Scientist: Which surface does this antibody Fv cover on its target, a DUF4160 domain-containing protein from Rhodobacterales?

Target: MPVLVRLQYCVIAMYSNDHNPPHFHILGFDGREAEMRLANLEVAKGNVDRRAIKEAVAWAEPRLDKLKETWNDLQS

Starting design: VH: EVQLVESGGGLVQPGGSLRLSCAASGFTDDEHAIHWVRQAPGKGLEWVAYIIEFTDRKSYADSVKGRFTISADTSKNTAYLQMNSLRAEDTAVYYCARRSDGDSMAFAYWGQGTLVTVSS VL: DIQMTQSPSSLSASVGDRVTITCRASQSISNELAWYQQKPGKAPKLLIYSASSLQSGVPSRFSGSRSGTDFTLTISSLQPEDFATYYCQQDYDEPWTFGQGTKVEIK

The two are predicted to dock like this:
Amino acid sequence: MPVLVRLQYCVIAMYSNDHNPPHFHILGFDGREAEMRLANLEVAKGNVDRRAIKEAVAWAEPRLDKLKETWNDLQS
Amino acid sequence: EVQLVESGGGLVQPGGSLRLSCAASGFTDDEHAIHWVRQAPGKGLEWVAYIIEFTDRKSYADSVKGRFTISADTSKNTAYLQMNSLRAEDTAVYYCARRSDGDSMAFAYWGQGTLVTVSS
Amino acid sequence: DIQMTQSPSSLSASVGDRVTITCRASQSISNELAWYQQKPGKAPKLLIYSASSLQSGVPSRFSGSRSGTDFTLTISSLQPEDFATYYCQQDYDEPWTFGQGTKVEIK
């Protein structure tokens, strides 16, 4: 199940067998997408609404250790 | 035309403070991290800190945590490194650095550096 | 913290020589390694990113490779402008760490 959460401006997803380094996807409702690195929550690739970026960071920050564990589980 | 310019270096006694500035030009994007990297005379490179201005995310190397504070001023397109309780081992050239806009996470942009000397 | 062990610390070579510099990571970092060139009094310049990708404007005599946690920078035919210090750096996870550097000197 790749969807982790549906937020106001985006959907957050993480996939099995995805490329390194550890990241999740921000899926904008306008069809744009970005990848966000787990190491420092920086957008590494792609483009989305800036509100989606801010929302994703706010959601991810308190869950970052769990997200890193989820990444490791999905790639194993 | 993308440029980073550091300033604020100088001579200071142990226990003193300095504030470094990293002025950016040719950048309109505040979503990428601005990093500080230092190099002691005749030594290698050491990452010090970063800030992502848009999300106000910050991180510090253990060697400076609690003594240095990174910040940014959106109106001036400038990042700052406030260095307090300086020690002799903080003597270094301080660079600011940024990754490219594309797919690379490596530091594609560097300033020319500003020298900080901590000596009694 | 991820430690980067770079070797050799220095080498002497002649123009035209093939030069090889190695860097080992203390854990897996995938292909998240960069190589930089630094000349005295200058900032580092990015040569290679993602272990083997050549940065724009960098001559093709520079190349990078990876075998597990071992990374190699190769200069196929050393030129006079290549005398400098070279650093590897992992960008896999913070703290972002560098190798100790390799000084390449003219023989």
């Amino acid at each position: 199940m790749p969807v982790l959460v549906r937020l106001q401006y985006c959907v957050i997803a993480m996939y099995s067998n995805d490329h390194n380094p550890p990241h999740f996807h921000i899926l904008g409702f306008d069809g744009r997408e970005a990848e966000m690195r787990l190491a420092n929550l920086e957008v590494a690739k792609g483009n989305v609404d800036r509100r989606a970026i801010k929302e994703a960071v706010a959601w991810a920050e308190p869950r970052l250790d769990k997200l890193k564990e989820t990444w490791n589980d999905l790639q194993s | 035309e993308v440029q980073l310019v550091e300033s604020g270096g100088g001579l200071v006694q142990p226990g003193g403070s300095l504030r470094l500035s990293c002025a950016a030009s040719g950048f309109t994007d505040d979503e990428h991290a601005i990093h500080w990297v230092r190099q002691a005379p005749g030594k290698g490179l050491e990452w010090v800190a970063y800030i992502i201005e848009f999300t106000d995310r910050k991180s510090y190397a253990d060697s400076v945590k609690g003594r240095f504070t990174i910040s940014a001023d959106t109106s001036k397109n400038t990042a700052y490194l406030q260095m307090n309780s300086l020690r002799a081992e903080d003597t270094a050239v301080y660079y600011c650095a940024r990754r490219s806009d594309g797919d690379s996470m490596a530091f594609a942009y560097w300033g020319q550096g500003t020298l900080v000397t901590v000596s009694s | 913290d991820i430690q980067m062990t770079q070797s050799p610390s220095s080498l002497s070579a002649s123009v035209g020589d093939r030069v090889t510099i190695t860097c080992r990571a203390s854990q897996s970092i995938s292909n998240e390694l960069a190589w930089y060139q630094q000349k005295p009094g200058k900032a580092p310049k990015l040569l290679i990113y993602s272990a083997s990708s050549l940065q724009s404007g960098v001559p093709s005599r520079f190349s990078g490779s990876r075998s597990g946690t071992d990374f190699t920078l190769t200069i196929s035919s050393l030129q006079p402008e290549d005398f400098a210090t070279y650093y590897c750096q992992q960008d896999y996870d913070e703290p972002w760490t560098f190798g100790q550097g390799t000084k390449v000197e003219i023989k």

Colleague: Numbering is sequential along each chain; H: and L: mark the binder's heavy and light chains, and unprefixed residues are the target's. The heavy chain covers the loop around Glu42 and a helical face from Arg50 to Glu61. The light chain covers Asn20, Pro21 and Pro22, and both reach Arg37 and Asn40. All structures and effects on binding here are computed, not measured.

Scientist: Assume H:I52T/L:Y92R is introduced. Is binding predicted to drop?

Colleague: Yes, it is predicted to drop sharply. H:Thr52 still rests against Glu42, but L:Arg92 loses the tyrosine's packing against Pro21 and Pro22 and its backbone hydrogen bond to Arg37. Prolines often favor aromatic partners, which may explain part of the loss.

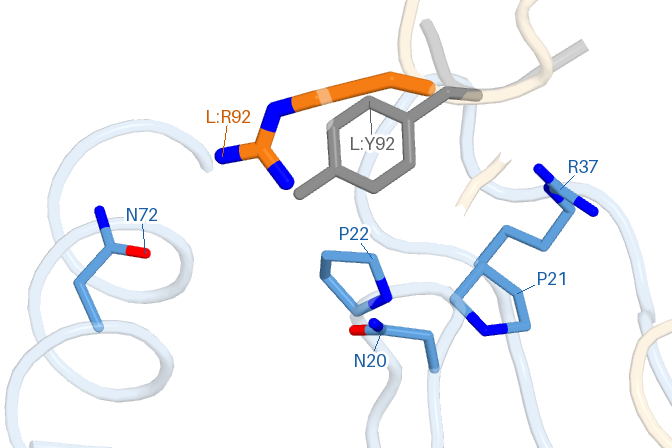
L:Y92R near Asn20, Pro21, Pro22 and Arg37, with the old side chain gray, the new one orange and target residues blue. These views use one predicted model apiece and draw its polar contacts as dashes; the description keeps to bonds found in a majority of the models.

Scientist: How would binding shift with H:E31P/L:S30N?

Colleague: It would likely weaken greatly. Proline removes H:Glu31's salt bridge to Arg50, and neighboring H:Asp30 loses its own, leaving that positive charge without either partner. L:Asn30 only grazes Asn20, where serine sits snugly.

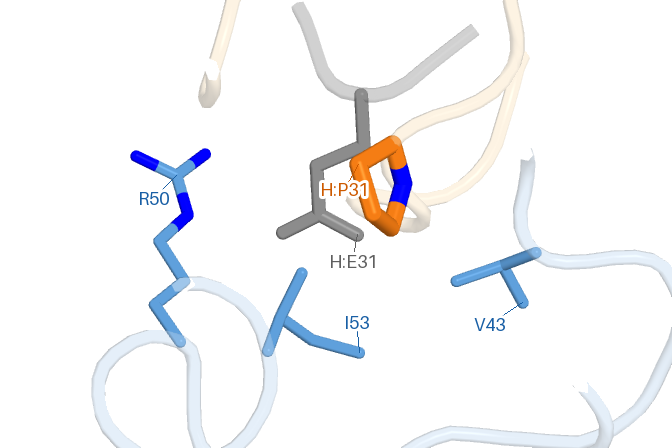
H:E31P with Val43, Arg50 and Ile53.

Scientist: Would you expect H:F54L/L:Y92W to loosen the hold?

Colleague: No, the predicted hold tightens, and this variant replaces the start as the working design. In CDR-H2, H:Leu54 keeps phenylalanine's contacts with Arg50, Ile53 and Lys54. In CDR-L3, L:Trp92 keeps tyrosine's contacts and extends to Asn20. Its broader ring plausibly helps, though the two effects are not separated. The gain comes despite H:Glu31 losing its bridge to Arg50.

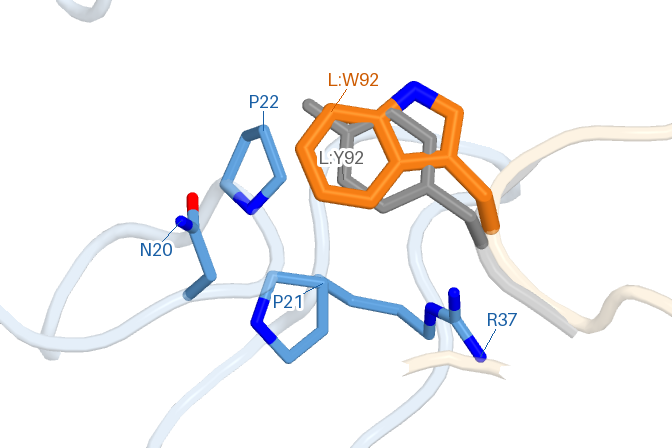
L:Y92W with Asn20, Pro21, Pro22 and Arg37.

Scientist: Is H:D30G/L:D93K beneficial, detrimental or neutral?

Colleague: Detrimental, by prediction. Glycine has no side chain to replace the salt bridge from H:Asp30, in CDR-H1, to Arg50. L:Lys93 reverses a charge and gives up a faint contact with Ala39, so either substitution could contribute.

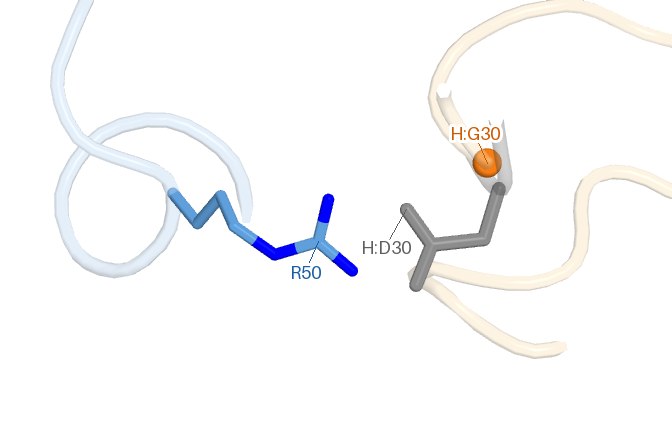
H:D30G beside Arg50.

Scientist: Could H:L54F/H:T55I give a tighter hold?

Colleague: No, the modelled hold is looser. H:Phe54 meets the same residues as leucine, and H:Ile55 adds Leu41 to threonine's Val57 contact. H:Glu31 trades Ile53 for Arg50, while H:His32 loses Glu42 and its hydrogen bond to the Val43 backbone. The added bulk may unsettle neighboring CDR-H1.

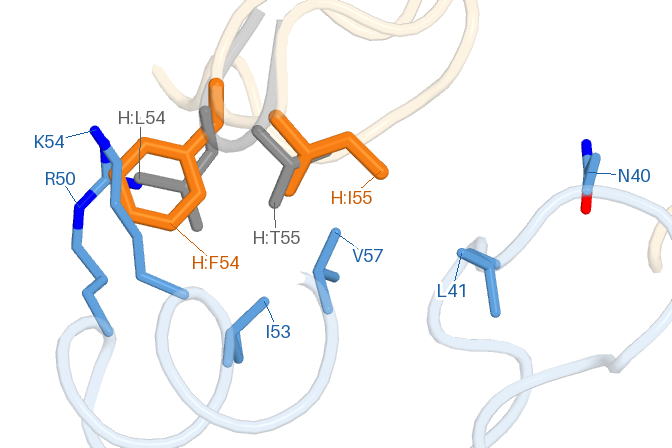
H:L54F/H:T55I with Leu41, Arg50, Ile53, Lys54 and Val57.

Scientist: Should H:L54F/H:R57Q bind worse than the working design?

Colleague: Yes, it is predicted to bind far worse. H:Arg57 bonds to the Asn40 backbone, lies against Leu41 and Val57, and pairs with Glu61. Neutral glutamine offers backbone hydrogen bonds and reaches Val57, but cannot form the salt bridge. H:Phe54 also misses Ile53 here, and H:His32 again loses its contacts.

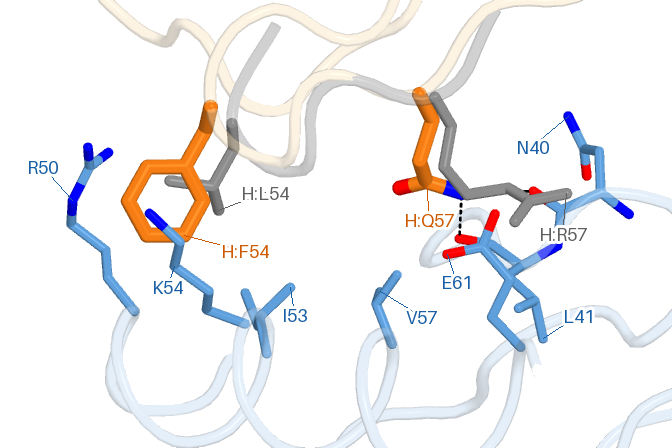
H:L54F/H:R57Q with Asn40, Leu41, Ile53, Val57 and Glu61.

Scientist: Suppose the binder takes H:L54Y/H:M105I. Does predicted binding fall?

Colleague: Yes, predicted binding falls steeply. H:Met105, in CDR-H3, lies against Arg37, Glu42 and Ala44, whereas isoleucine finds no lasting contact, perhaps because its branched chain lacks the reach. H:Tyr54 keeps Arg50 and Ile53 but loses Lys54.

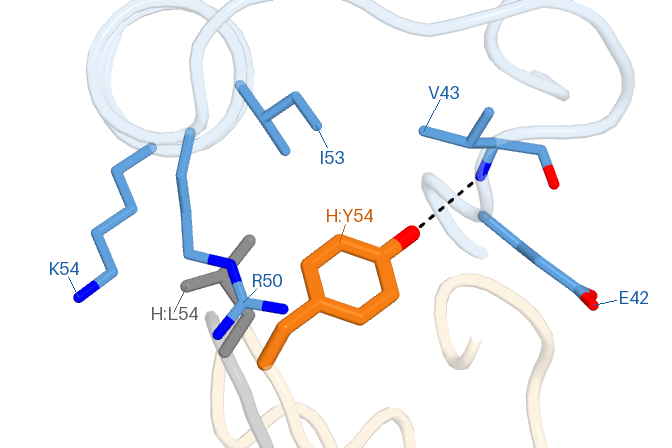
H:L54Y with Arg50, Ile53 and Lys54.

Scientist: What would H:L54M/H:R99D do to binding?

Colleague: It would probably weaken it severely. H:Arg99, in CDR-H3, hydrogen-bonds to the Ala44 backbone. Aspartate instead pairs with Arg37 but puts a negative charge near Glu42, which likely repels it. The binder shifts, H:Met54 lacks the Lys54 contact, and both H:Thr55 and H:Arg57 leave Val57.

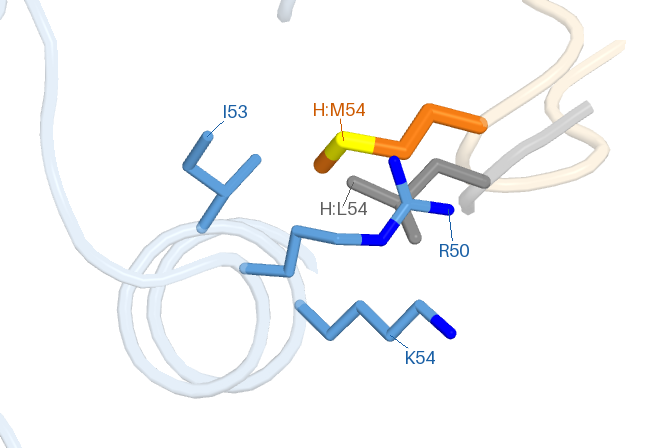
H:L54M with Arg50, Ile53 and Lys54.

Scientist: Would you expect H:A33E/H:R57Y to loosen the hold?

Colleague: Yes, the computed hold is much looser. This variant cannot be placed reliably on the target, so its contacts are unknown. H:Ala33's backbone bonds to Glu42, so glutamate there might crowd a like charge, and tyrosine lacks the charge that pairs H:Arg57 with Glu61.

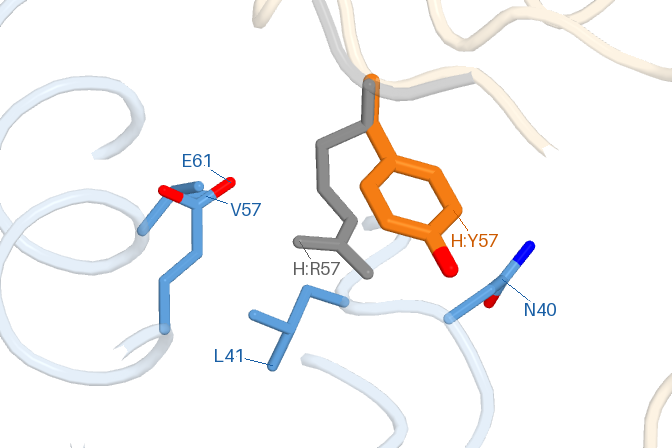
H:R57Y laid onto the working design's pose, with Asn40, Leu41, Val57 and Glu61.

Scientist: Choose a label for H:Y50F/H:L54F: beneficial, detrimental or neutral.

Colleague: Strongly detrimental, in the prediction. H:Phe50 still meets Asn40 without the hydroxyl, and H:Phe54 retains leucine's partners, so their own contacts don't explain it. As in the other returns to H:Phe54, H:Glu31 leaves Ile53 and H:His32 loses Glu42 and Val43, suggesting an indirect cost.

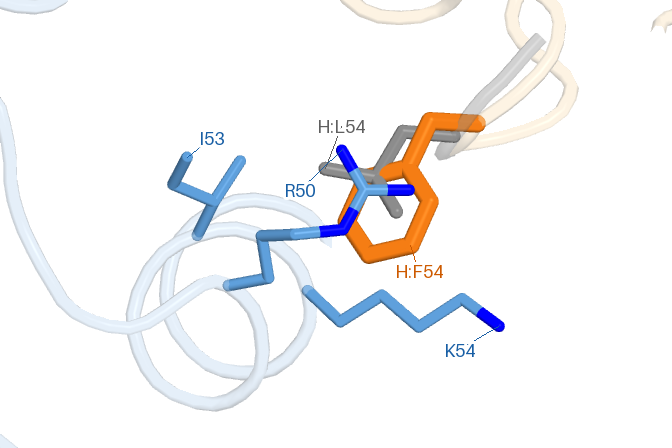
H:L54F with Arg50, Ile53 and Lys54.

Scientist: Could H:Y50T/H:I52N tighten the grip?

Colleague: No, it is expected to loosen. H:Asn52 stays against Glu42 and adds a hydrogen bond, but H:Thr50 seems too short to reach Asn40 as tyrosine does. H:His32 also loses its contacts, and the new bond apparently cannot compensate.

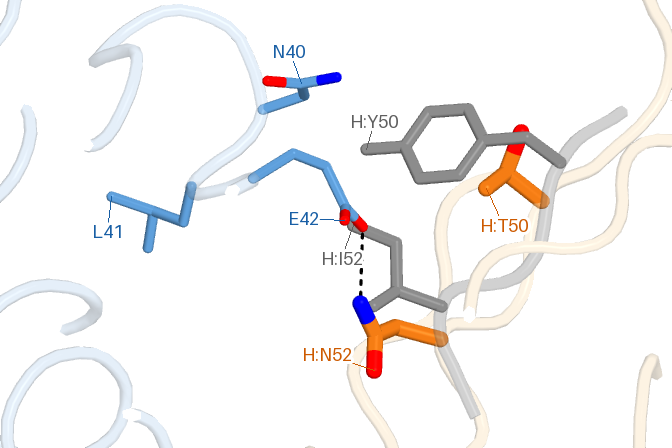
H:Y50T/H:I52N with Asn40, Leu41 and Glu42.

Scientist: Should H:G102E/L:W92Y bind worse than the working design?

Colleague: Yes, its predicted binding is worse. H:Gly102 brushes Ala44, while glutamate finds no stable partner. L:Tyr92 loses tryptophan's fit over Asn20 and the prolines, along with the Arg37 bond. That suggests tryptophan suits this patch better, although tyrosine does cover the prolines in the starting design, and H:Glu102 may share the blame.

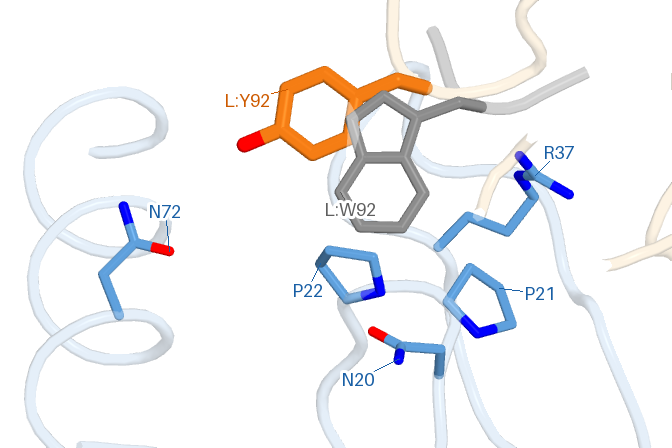
L:W92Y with Asn20, Pro21, Pro22, Arg37 and Asn72.

Scientist: Assume L:D93K/L:E94T goes in. Is binding predicted to drop?

Colleague: Yes, it is predicted to drop. Both CDR-L3 acids skim Ala39, and L:Glu94 also skims Asn40. Lysine keeps its light touch and threonine has none. Such small differences explain little; the loop's lost negative charge might matter.

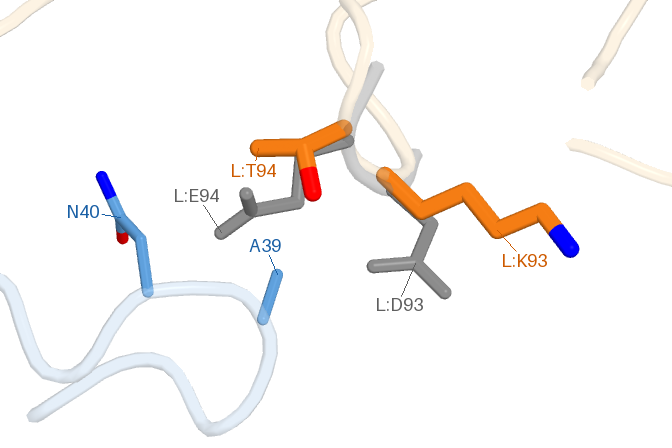
L:D93K/L:E94T with Ala39 and Asn40.

Scientist: How would binding shift with H:E31L/H:A33N?

Colleague: It would likely weaken. H:Leu31, though hydrophobic, loses glutamate's contact with Ile53. H:Asn33 bonds to and presses against Glu42, but H:His32 and H:Arg99 lose their bonds to the Val43 and Ala44 backbone. Small alanine may let that target loop seat better.

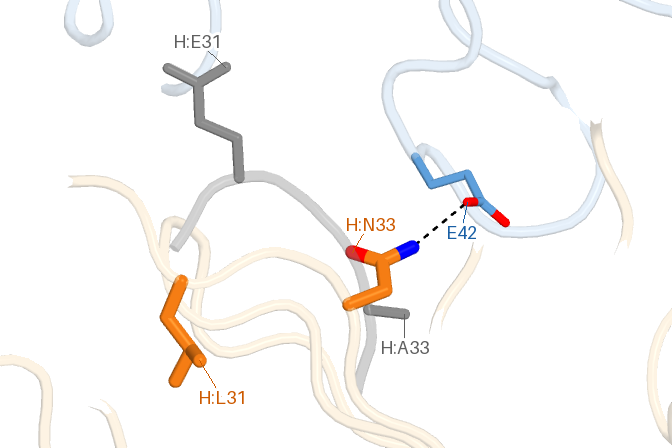
H:E31L/H:A33N near Glu42, with the old binder laid onto the new pose.

Scientist: Would you expect H:H32M/L:E32W to loosen the hold?

Colleague: Yes, the modelled hold loosens greatly. Methionine's side chain cannot replace histidine's hydrogen bond to Val43. In CDR-L1, L:Trp32 exchanges Pro21 for Pro22, Leu38, Ala39 and Lys68, but the binder shifts, and L:Ser30 and L:Trp92 lose their packing against Asn20. The large ring may gain its contacts by displacing better ones.

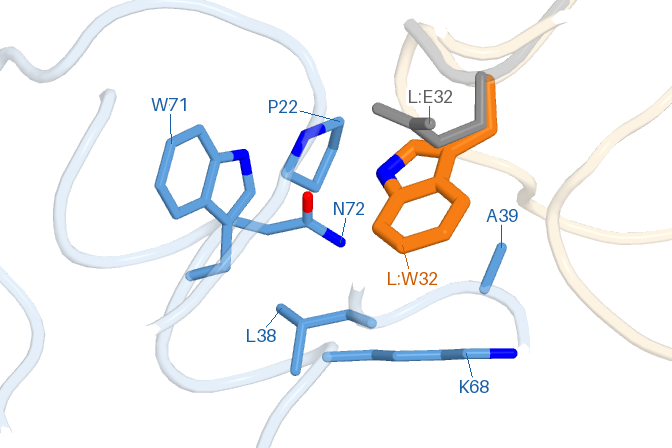
L:E32W near Pro22, Leu38, Ala39 and Lys68, with the old binder laid onto the new pose.

Scientist: Is L:S30T/L:D93Q beneficial, detrimental or neutral?

Colleague: About neutral, by prediction, so the working design stays. L:Thr30 remains against Asn20 without serine's hydrogen bond, and L:Gln93 grazes Ala39 as aspartate does. Neither that bond nor that charge appears essential.

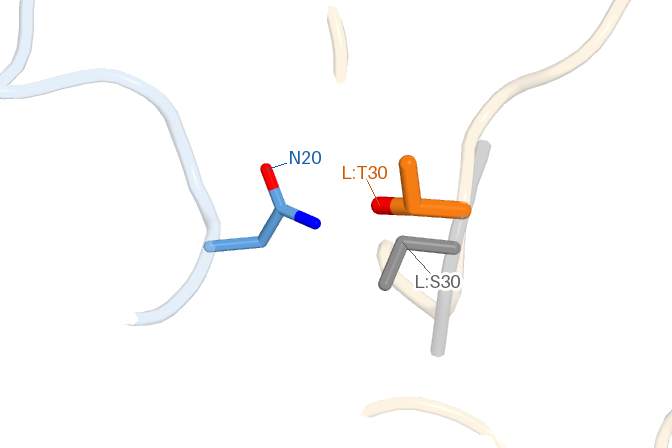
L:S30T beside Asn20.

Scientist: Could H:E53P/L:D91H give a tighter hold?

Colleague: Yes, a tighter hold is predicted, and this becomes the working design. The contacts don't show why. H:Pro53, like the glutamate, has no lasting target contact, and L:His91 keeps the same backbone bond to Arg37. Proline might stiffen CDR-H2, or removing the acids might improve the electrostatics, but neither substitution can be credited alone.

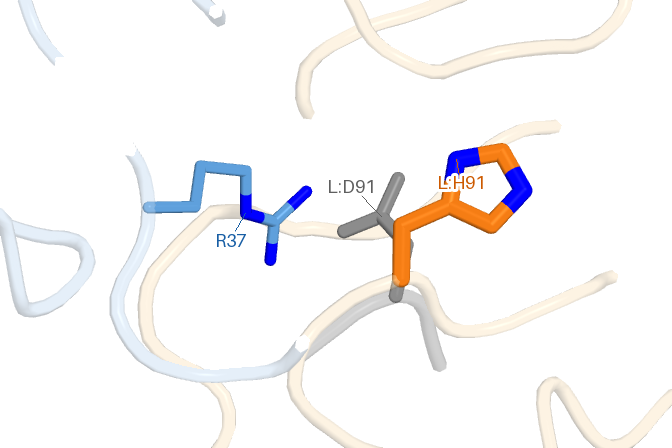
L:D91H beside Arg37.

Scientist: Should H:H32F/L:E32L bind worse than this working design?

Colleague: No, it is expected to bind about the same, and is not carried forward. H:Phe32 stays against Val43 without the hydrogen bond, and L:Leu32 stays against Pro21 without glutamate's salt bridge to Arg37. Hydrophobic contact may offset those polar losses.

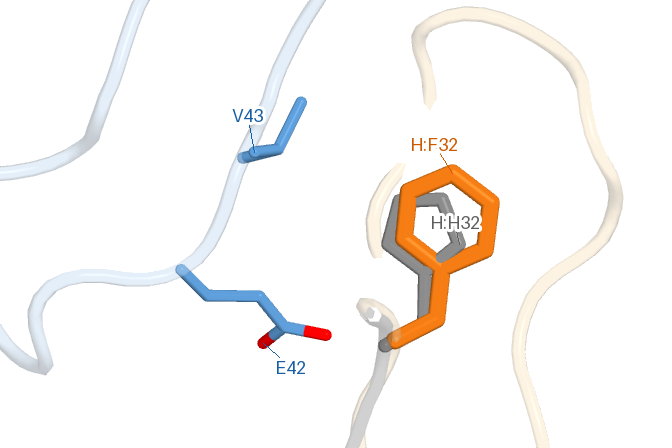
H:H32F with Glu42 and Val43.

Scientist: Which design comes out best overall?

Colleague: The one carrying H:E53P/H:F54L/L:D91H/L:Y92W. It is predicted to bind far better than the start, with a confidently modelled interface.

Final design: VH: EVQLVESGGGLVQPGGSLRLSCAASGFTDDEHAIHWVRQAPGKGLEWVAYIIPLTDRKSYADSVKGRFTISADTSKNTAYLQMNSLRAEDTAVYYCARRSDGDSMAFAYWGQGTLVTVSS VL: DIQMTQSPSSLSASVGDRVTITCRASQSISNELAWYQQKPGKAPKLLIYSASSLQSGVPSRFSGSRSGTDFTLTISSLQPEDFATYYCQQHWDEPWTFGQGTKVEIK

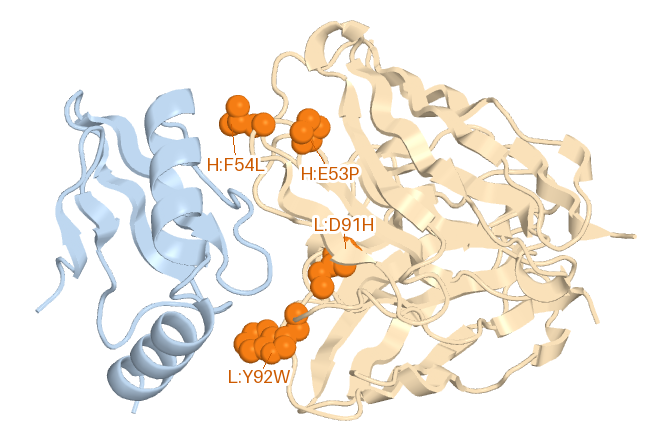
The final complex, with the target pale blue, the binder pale orange and side chains that differ from the start as orange spheres.

Scientist: So what does this target want from a binder?

Colleague: The substitutions come in pairs, so preferences at single positions are inferences. The predictions favor a broad aromatic, L:Trp92, over Asn20 and the prolines, and aliphatic H:Leu54 on the helix, with complementary charges from H:Asp30 to Arg50 and H:Arg57 to Glu61. Along the central loop they favor H:Tyr50 at Asn40, small H:Ala33 and hydrophobic H:Ile52 at Glu42, H:Arg99 bonding to the backbone, and long, flexible H:Met105. H:Pro53 and L:His91 are favored together.

They disfavor new acids near Glu42, aromatics or methionine in place of H:Leu54, and tryptophan in place of L:Glu32. Some hydrogen bonds, such as those of L:Ser30 and H:His32, look dispensable when the packing survives, while new contacts tend not to help when their neighbors lose theirs.